# Substitutions in a minibinder against a JAB domain protein

The target is a JAB domain-containing protein from Paenibacillus sp. NEAU-GSW1.

Target sequence: MRCRMDRISQRSIYITQEARNRLIGVCKEALPAEACGILTCNLAKHINSANKPVVDGIRAIVNNHPNARRSFSFDPADWTAAFFEAQKNRQQIVGFFHSHPSANAAPSLQDELGFVSGDETFSYWIVSFEKGNSPSIQPYVRVRDSFYPLSLVLA

Starting binder sequence: MEKPYVLSVVFDKKTGKAFLGIGEIDDKPVSVLIFPRVVKPPENVKKFVKENGDVRIDDEPKITVKVPATEEELKEAFGV

This is the structural model for those sequences.
């Protein structure tokens, strides 16, 4: 058991109940296609608070991948609009999500190849409908080229 | 600062894929992947990069181009 990996996998990330419900809803609405988008938090709370950042915003981004049932790609215009919307609303982008309509919540090879570098400031969330109506939500942090699971906590 | 944002384009020579990202220069340029599976950036983005970009090799086989930009320039390039 590697000590660094254990510390990373025990790290928690927080979401409000309202944001969790919205995340599930936007992913359900996309079925049978993959949904994707960004996760945001209120900027004023993260700068000088003892509290951990809490995901309270979900912004679905158009999936313009030609094979949307099995893959996702952020529509460039919609992503750019979402970036500047977050700036204007004083929301910080803290993560990204996509859904697996049929597979479990583990990263696929395409997910592992889809990012240029490991950036620990972002989390990467997978919403899986493998078990049908009760989707699972698994956040990860990426360290180098690997995904490490985080504990999701309702705030 | 006159151009507070940066457009990052990372081209991976081994996979033939390009990744686009937008970051803030003052906080440190950040490559945020927009198109992990898109190999053809929008035409106005390509024009903007060609006219203003500076080619840099960060980590073979990847080539990174970074372009300082305003919000208005990015919205125009992406068709927002």
């Amino acid at each position: 058991m590697r000590c660094r990996m254990d510390r990373i996998s025990q790290r928690s990330i927080y979401i409000t109940q309202e944001a969790r419900n919205r995340l599930i809803g936007v992913c359900k609405e996309a079925l049978p296609a993959e949904a994707c988008g960004i996760l945001t938090c209120n900027l004023a709370k993260h700068i000088n608070s003892a509290n951990k950042p809490v995901v309270d915003g979900i912004r679905a981004i158009v999936n313009n991948h030609p094979n949307a049932r099995r893959s996702f790609s952020f529509d460039p215009a919609d992503w750019t609009a979402a970036f500047f919307e977050a700036q204007k609303n004083r929301q910080q982008i803290v993560g990204f999500f996509h859904s697996h309509p049929s597979a479990n919540a583990a990263p696929s090879l395409q997910d592992e190849l889809g990012f240029v570098s490991g950036d620990e400031t972002f989390s990467y969330w997978i919403v899986s409908f493998e078990k049908g109506n009760s989707p699972s939500i698994q956040p990860y942090v990426r360290v180098r080229d690997s995904f490490y699971p985080l504990s999701l906590v309702l705030a | 600062m006159e151009k507070p944002y940066v457009l990052s384009v990372v081209f991976d020579k081994k996979t033939g894929k390009a990744f686009l990202g937008i970051g803030e220069i003052d906080d440190k340029p950040v490559s945020v992947l927009i198109f992990p599976r898109v190999v053809k950036p929008p035409e106005n983005v390509k024009k903007f990069v060609k006219e203003n970009g500076d080619v840099r090799i960060d980590d073979e086989p990847k080539i990174t181009v970074k372009v300082p930009a305003t919000e208005e320039e990015l919205k125009e390039a992406f068709g927002v």

All structures and outcomes here are computed predictions, untested by experiment.

1. Q: What do Val32Glu, Phe35Pro, Leu74Phe and Lys75Tyr do to the starting binder, the first parent sequence?

A: Predicted affinity decreases sharply, and the binder cannot be placed reliably. In the parent, Phe35 on strand 3 rests against target Phe74 and Pro76, while Leu74 and Lys75 on helix 2 meet target Phe84. Proline may distort the strand, though its effect is not isolated.

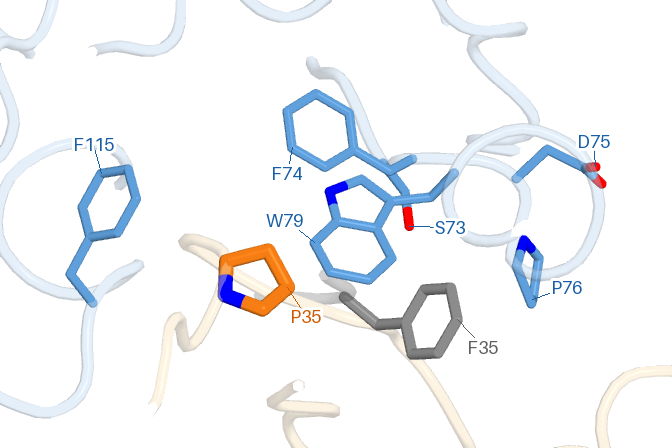
Phe35Pro overlaid on the parent's pose near target Phe74 and Pro76, with the old side chain gray, the new orange and target residues blue. The close-ups each come from a single predicted structure, whose polar contacts are dashed; the description keeps to bonds found in a majority of the models.

2. Q: How do Tyr5Leu in strand 1 and Leu74Met in helix 2 fare?

A: The variant is inferior by the score. Both residues still reach target Phe84, but position 5 loses target Phe83, suggesting that a ring spans the pair better. The binder shifts, and strand 3 loses contacts with target Phe72, Phe74 and Gln110.

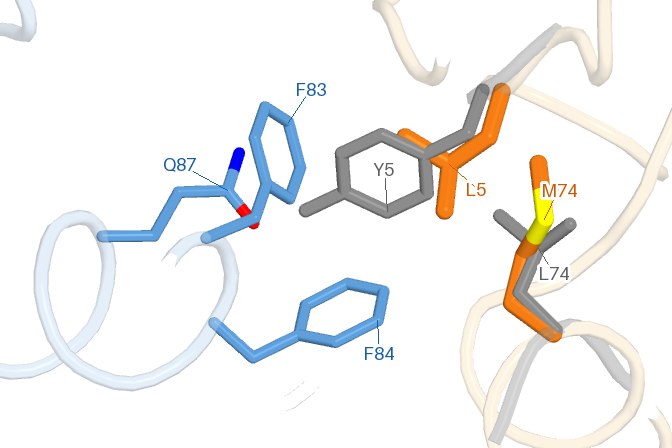
Tyr5Leu and Leu74Met beside target Phe83 and Phe84.

3. Q: What follows from Phe19Leu and Ile22Phe in strand 2, with Pro36Arg and Arg37Ile in strand 3?

A: The modelled interface deteriorates. Phe22 adds target Phe84, and Arg36 hydrogen-bonds to the target backbone at Phe72 and Gln110. However, Leu19 gives up packing against target Gly114 and Val116, and Ile37 loses the salt bridge to target Asp111. These losses may outweigh the gains.

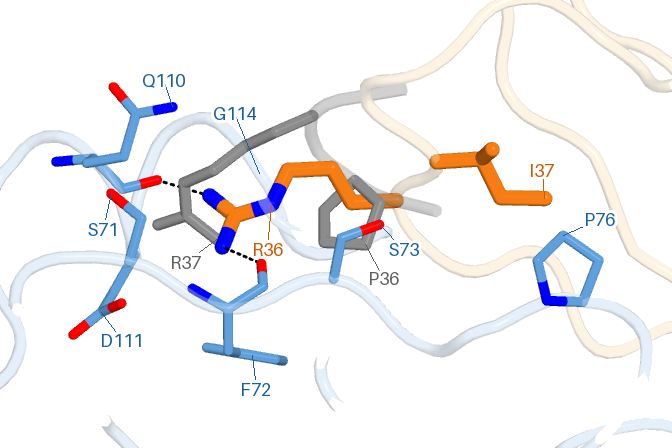
Pro36Arg and Arg37Ile near target Phe72, Gln110 and Asp111.

4. Q: What is the effect of Tyr5Gln with Phe78Met?

A: The pair is predicted to be strongly deleterious, leaving no dependable pose. The parent's Tyr5 contacts target Phe83 and Phe84, and its Phe78, on helix 2, covers target Pro76 and Thr80. Removing both rings probably costs hydrophobic packing.

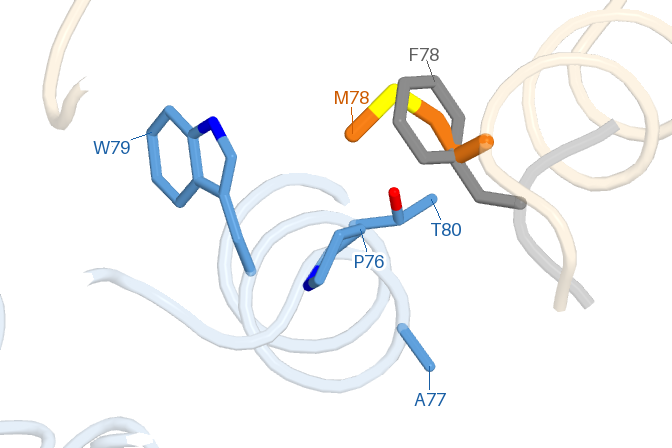
Phe78Met beside target Pro76 and Thr80.

5. Q: How does Tyr5Arg do alongside Val80Ile, at the binder's C-terminus?

A: Predicted affinity decreases greatly, and placement becomes uncertain. Arginine brings charge to the position facing target Phe83 and Phe84, while isoleucine may crowd the spot where valine meets target Ala77, Thr80 and Ala81. Either could be responsible.

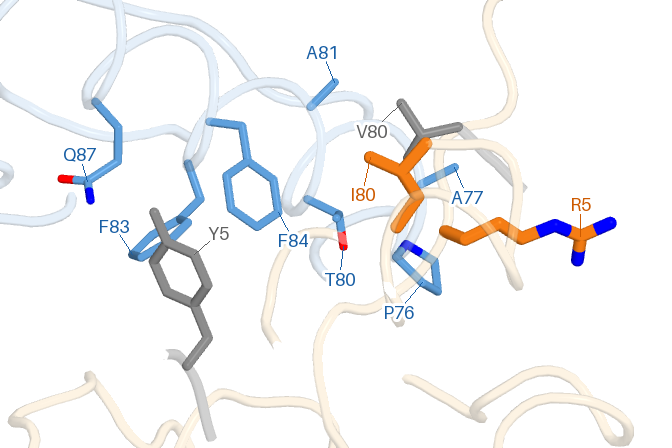
Val80Ile and Tyr5Arg overlaid on the parent's pose near target Ala77, Thr80, Phe83 and Phe84.

6. Q: What happens with Phe35Ala, Lys62Thr, Lys75Asp and Val80Pro?

A: The modelled interface deteriorates severely, with no trustworthy arrangement. Lys62 on strand 5 only grazes target Val116, so likelier causes are the lost ring beside target Phe74 and Pro76, or altered packing at binder positions 75 and 80.

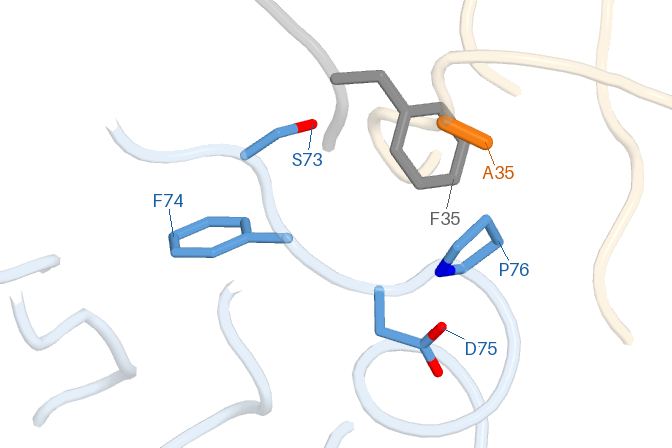
Phe35Ala overlaid on the parent's pose near target Phe74 and Pro76.

7. Q: How does a variant with Arg37His and Phe78Gln compare with the parent sequence?

A: It is far inferior by the score and has no reliable pose. Histidine, shorter and mostly uncharged, is unlikely to keep arginine's salt bridge to target Asp111. Polar glutamine probably replaces the ring against target Pro76 and Thr80 poorly.

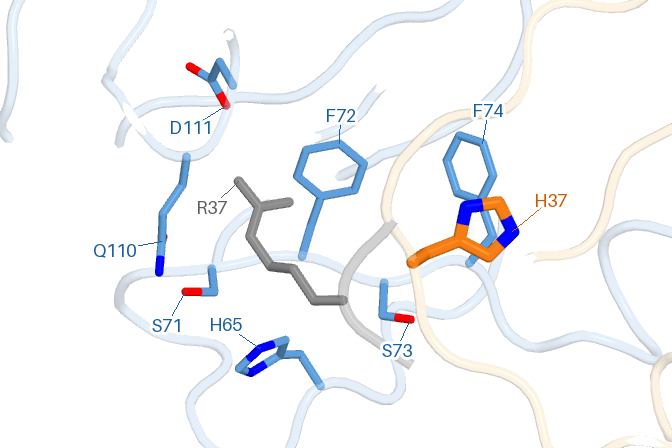
Arg37His overlaid on the parent's pose near target Phe72, Gln110 and Asp111.

8. Q: What comes of the loop substitution Leu33Tyr with Phe78Leu?

A: Predicted affinity decreases. Position 33, previously without a stable partner, now meets target Phe74 and Pro76, while Leu78 keeps only target Thr80. The binder moves, bringing its Leu20 onto target Pro76 but costing strand 3 contacts with target Phe72, Phe74 and Gln110. The new packing apparently fails to compensate.

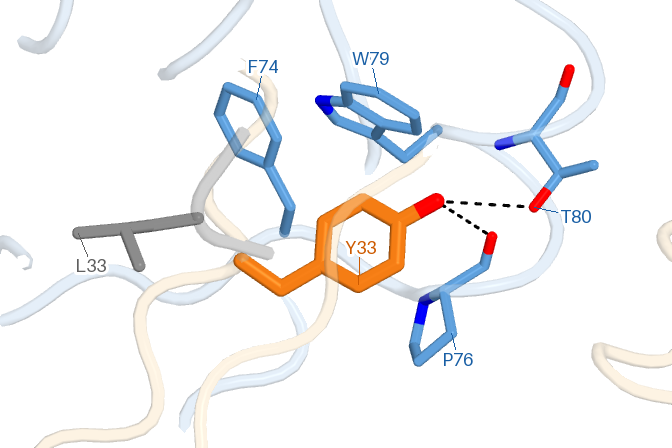
Leu33Tyr near target Phe74 and Pro76, with the parent overlaid on the new pose.

9. Q: What results from Ile22Leu, Pro42Phe, Leu74Val and Gly79Ala?

A: The set is predicted to be highly deleterious. Leu22 keeps target Trp79 and Phe83 but loses Thr80, and loop residue 42 leaves target Pro76. Val74 still touches target Phe84 and Phe78 gains target Trp79, yet Pro36 and Val80 lose target Phe72 and Ala77, respectively. The scattered losses may add up.

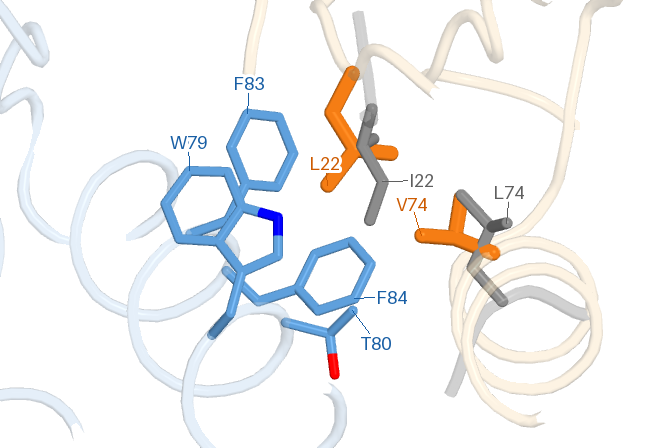
Ile22Leu and Leu74Val beside target Trp79, Phe83 and Phe84.

10. Q: How do Tyr5Gly, Ile22Met, Glu71Ile and Leu74Ala fare?

A: Predicted affinity decreases steeply, and no clear pose emerges. The parent's Tyr5, Glu71 and Leu74 surround target Phe84, with Ile22 against neighbouring target Phe83. Glycine and alanine probably strip away much of that cover.

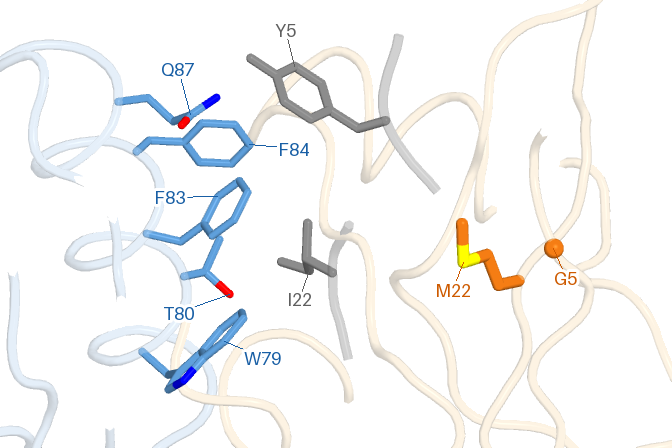
Ile22Met and Tyr5Gly overlaid on the parent's pose near target Trp79, Phe83 and Phe84.

11. Q: What is the effect of Ile22Leu and Glu24Lys, both in strand 2?

A: Predicted affinity increases, and this variant becomes the parent sequence. Leu22 retains target Trp79, Thr80 and Phe83, while Lys24 loses glutamate's hydrogen bond to target Gln87. The binder shifts, giving up strand 3 contacts with target Phe72, Phe74 and Gln110. Its Leu20 now lies against target Pro76 and Trp79 and hydrogen-bonds through its backbone to the latter. This fit may explain the gain, but neither substitution is tested alone, and Leu22 also appears in the unfavorable round 9.

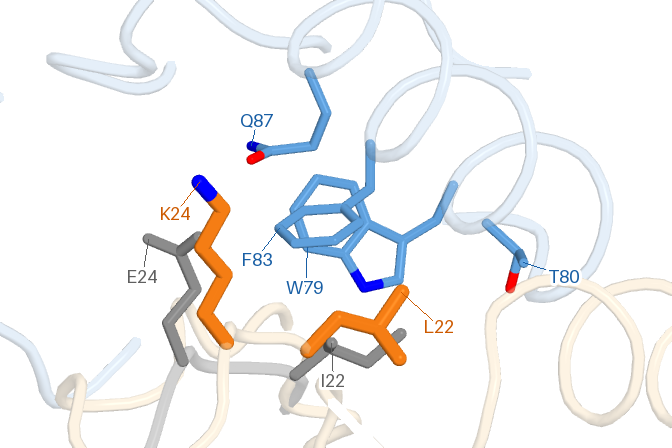
Ile22Leu and Glu24Lys beside target Trp79, Phe83 and Gln87.

12. Q: What do Leu22Arg and Glu71Ala do to this parent?

A: The modelled interface deteriorates drastically, leaving the pose unresolved. Arginine's charge probably suits the hydrophobic surface of target Trp79 and Phe83 poorly, and alanine shortens a helix 2 side chain that reaches target Phe84.

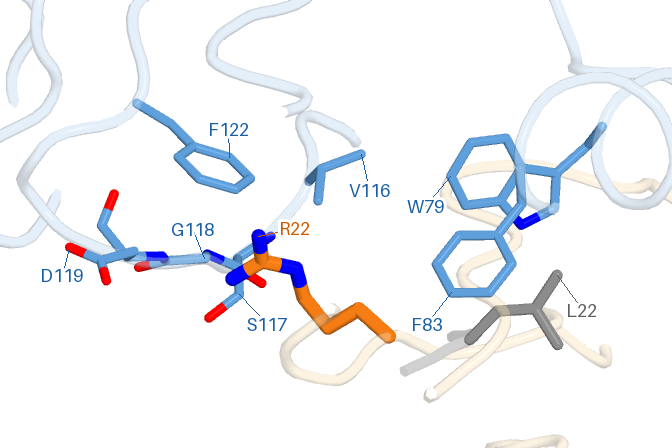
Leu22Arg overlaid on the parent's pose near target Trp79 and Phe83.

13. Q: What follows from Ser8Ala, Leu22Phe, Val38Ile and Phe78Leu?

A: The variant is much inferior by the score and cannot be positioned with confidence. Binder Ser8 and Val38 have no lasting target contacts, so suspicion falls on extra bulk beside target Trp79 and Phe83, and the missing ring over target Pro76.

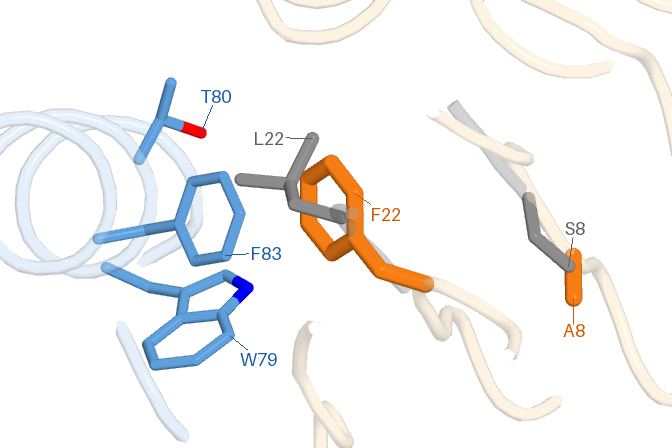
Leu22Phe and Ser8Ala with target Trp79, Thr80 and Phe83.

14. Q: How does Leu22Trp do with Leu33Thr?

A: The pair is predicted to be markedly deleterious. Trp22 hydrogen-bonds to target Thr80 and reaches Phe84, but the binder shifts, and both Trp22 and Leu20 lose target Trp79. Position 33 also loses a backbone hydrogen bond with target Phe74. The large indole may pry strand 2 from its seat.

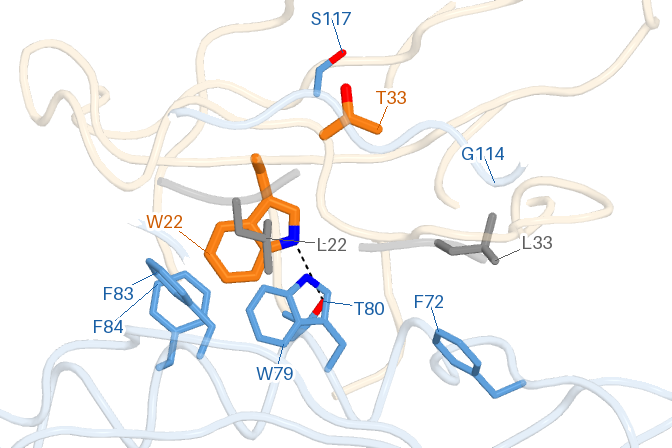
Leu22Trp and Leu33Thr with target Trp79, Thr80, Phe83 and Phe84.

15. Q: What happens with Tyr5Val and Phe35Met?

A: Predicted affinity decreases sharply, with no convincing pose. Valine is probably too short to span target Phe83 and Phe84. Methionine may also disturb position 35, which in this parent touches target His65 and hydrogen-bonds through its backbone to target Ser73.

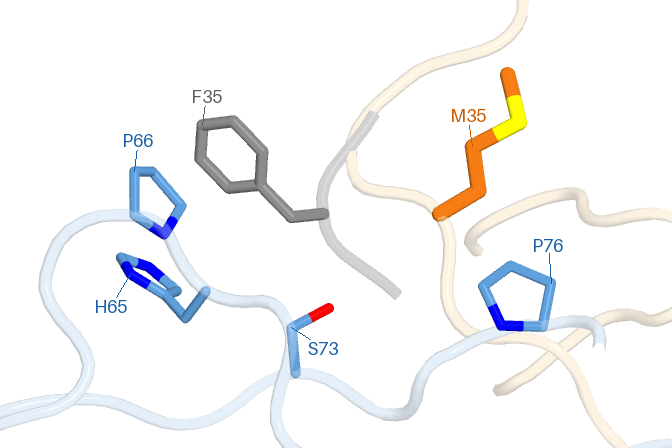
Phe35Met overlaid on the parent's pose near target His65 and Ser73.

16. Q: What results from Phe19Trp, Phe35Tyr, Pro36Ala and Val39Asn?

A: The modelled interface improves, and all four substitutions are kept. Trp19 retains target Phe115, trades Gly114 and Val116 for Asp111, and hydrogen-bonds to the target's Leu113 backbone. In a shifted pose, Tyr35 and Leu33 pair backbone to backbone with target Phe115 and Ser117, respectively. Ala36 gains target Phe74 and Trp79, whereas loop residue Asn39 only brushes the surface. Binder Ile34 takes over from Val30 against target Trp79, Phe96 and Phe122, and adds target Ile93. Removing proline may free strand 3 to pair with the target, but the credit cannot be divided.

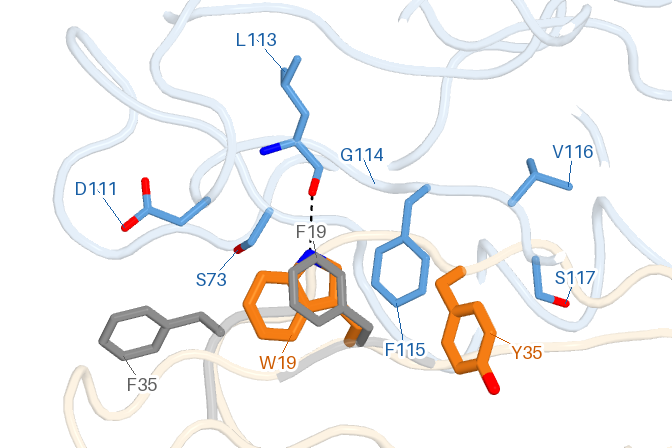
Phe19Trp and Phe35Tyr near target Asp111, Leu113 and Phe115.

The best design comes from round 16 and is far superior to the start by the score, with a confidently modelled interface. It carries Phe19Trp, Ile22Leu, Glu24Lys, Phe35Tyr, Pro36Ala and Val39Asn.

Final sequence: MEKPYVLSVVFDKKTGKAWLGLGKIDDKPVSVLIYARVNKPPENVKKFVKENGDVRIDDEPKITVKVPATEEELKEAFGV

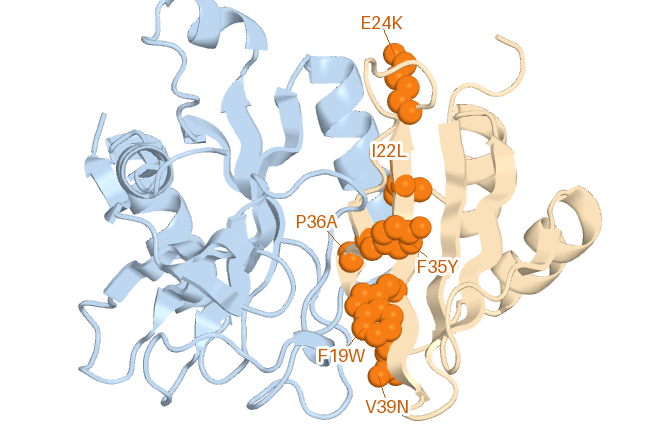
The final complex, with the target pale blue, the binder pale orange and side chains that differ from the start as orange spheres.

The predictions favor hydrophobic cover for the target helix from Pro76 to Phe84. The binder supplies it with aromatic rings at positions 5 and 78, leucines at 20, 22 and 74, proline at 42 and valine at 80. Along the target's loops, they favor backbone pairing through binder positions 33, 35 and 37, accompanied by Trp19, a hydrophobic Ile34 and a small Ala36. Binder Lys17 and Arg37 provide positive charges opposite the target's acidic Asp111 and Glu112.

Because substitutions always come in groups, the cautions are inferences: the predictions disfavor removing the rings at binder positions 5 and 78, putting aromatic or charged side chains at 22, and replacing Arg37 with an uncharged residue.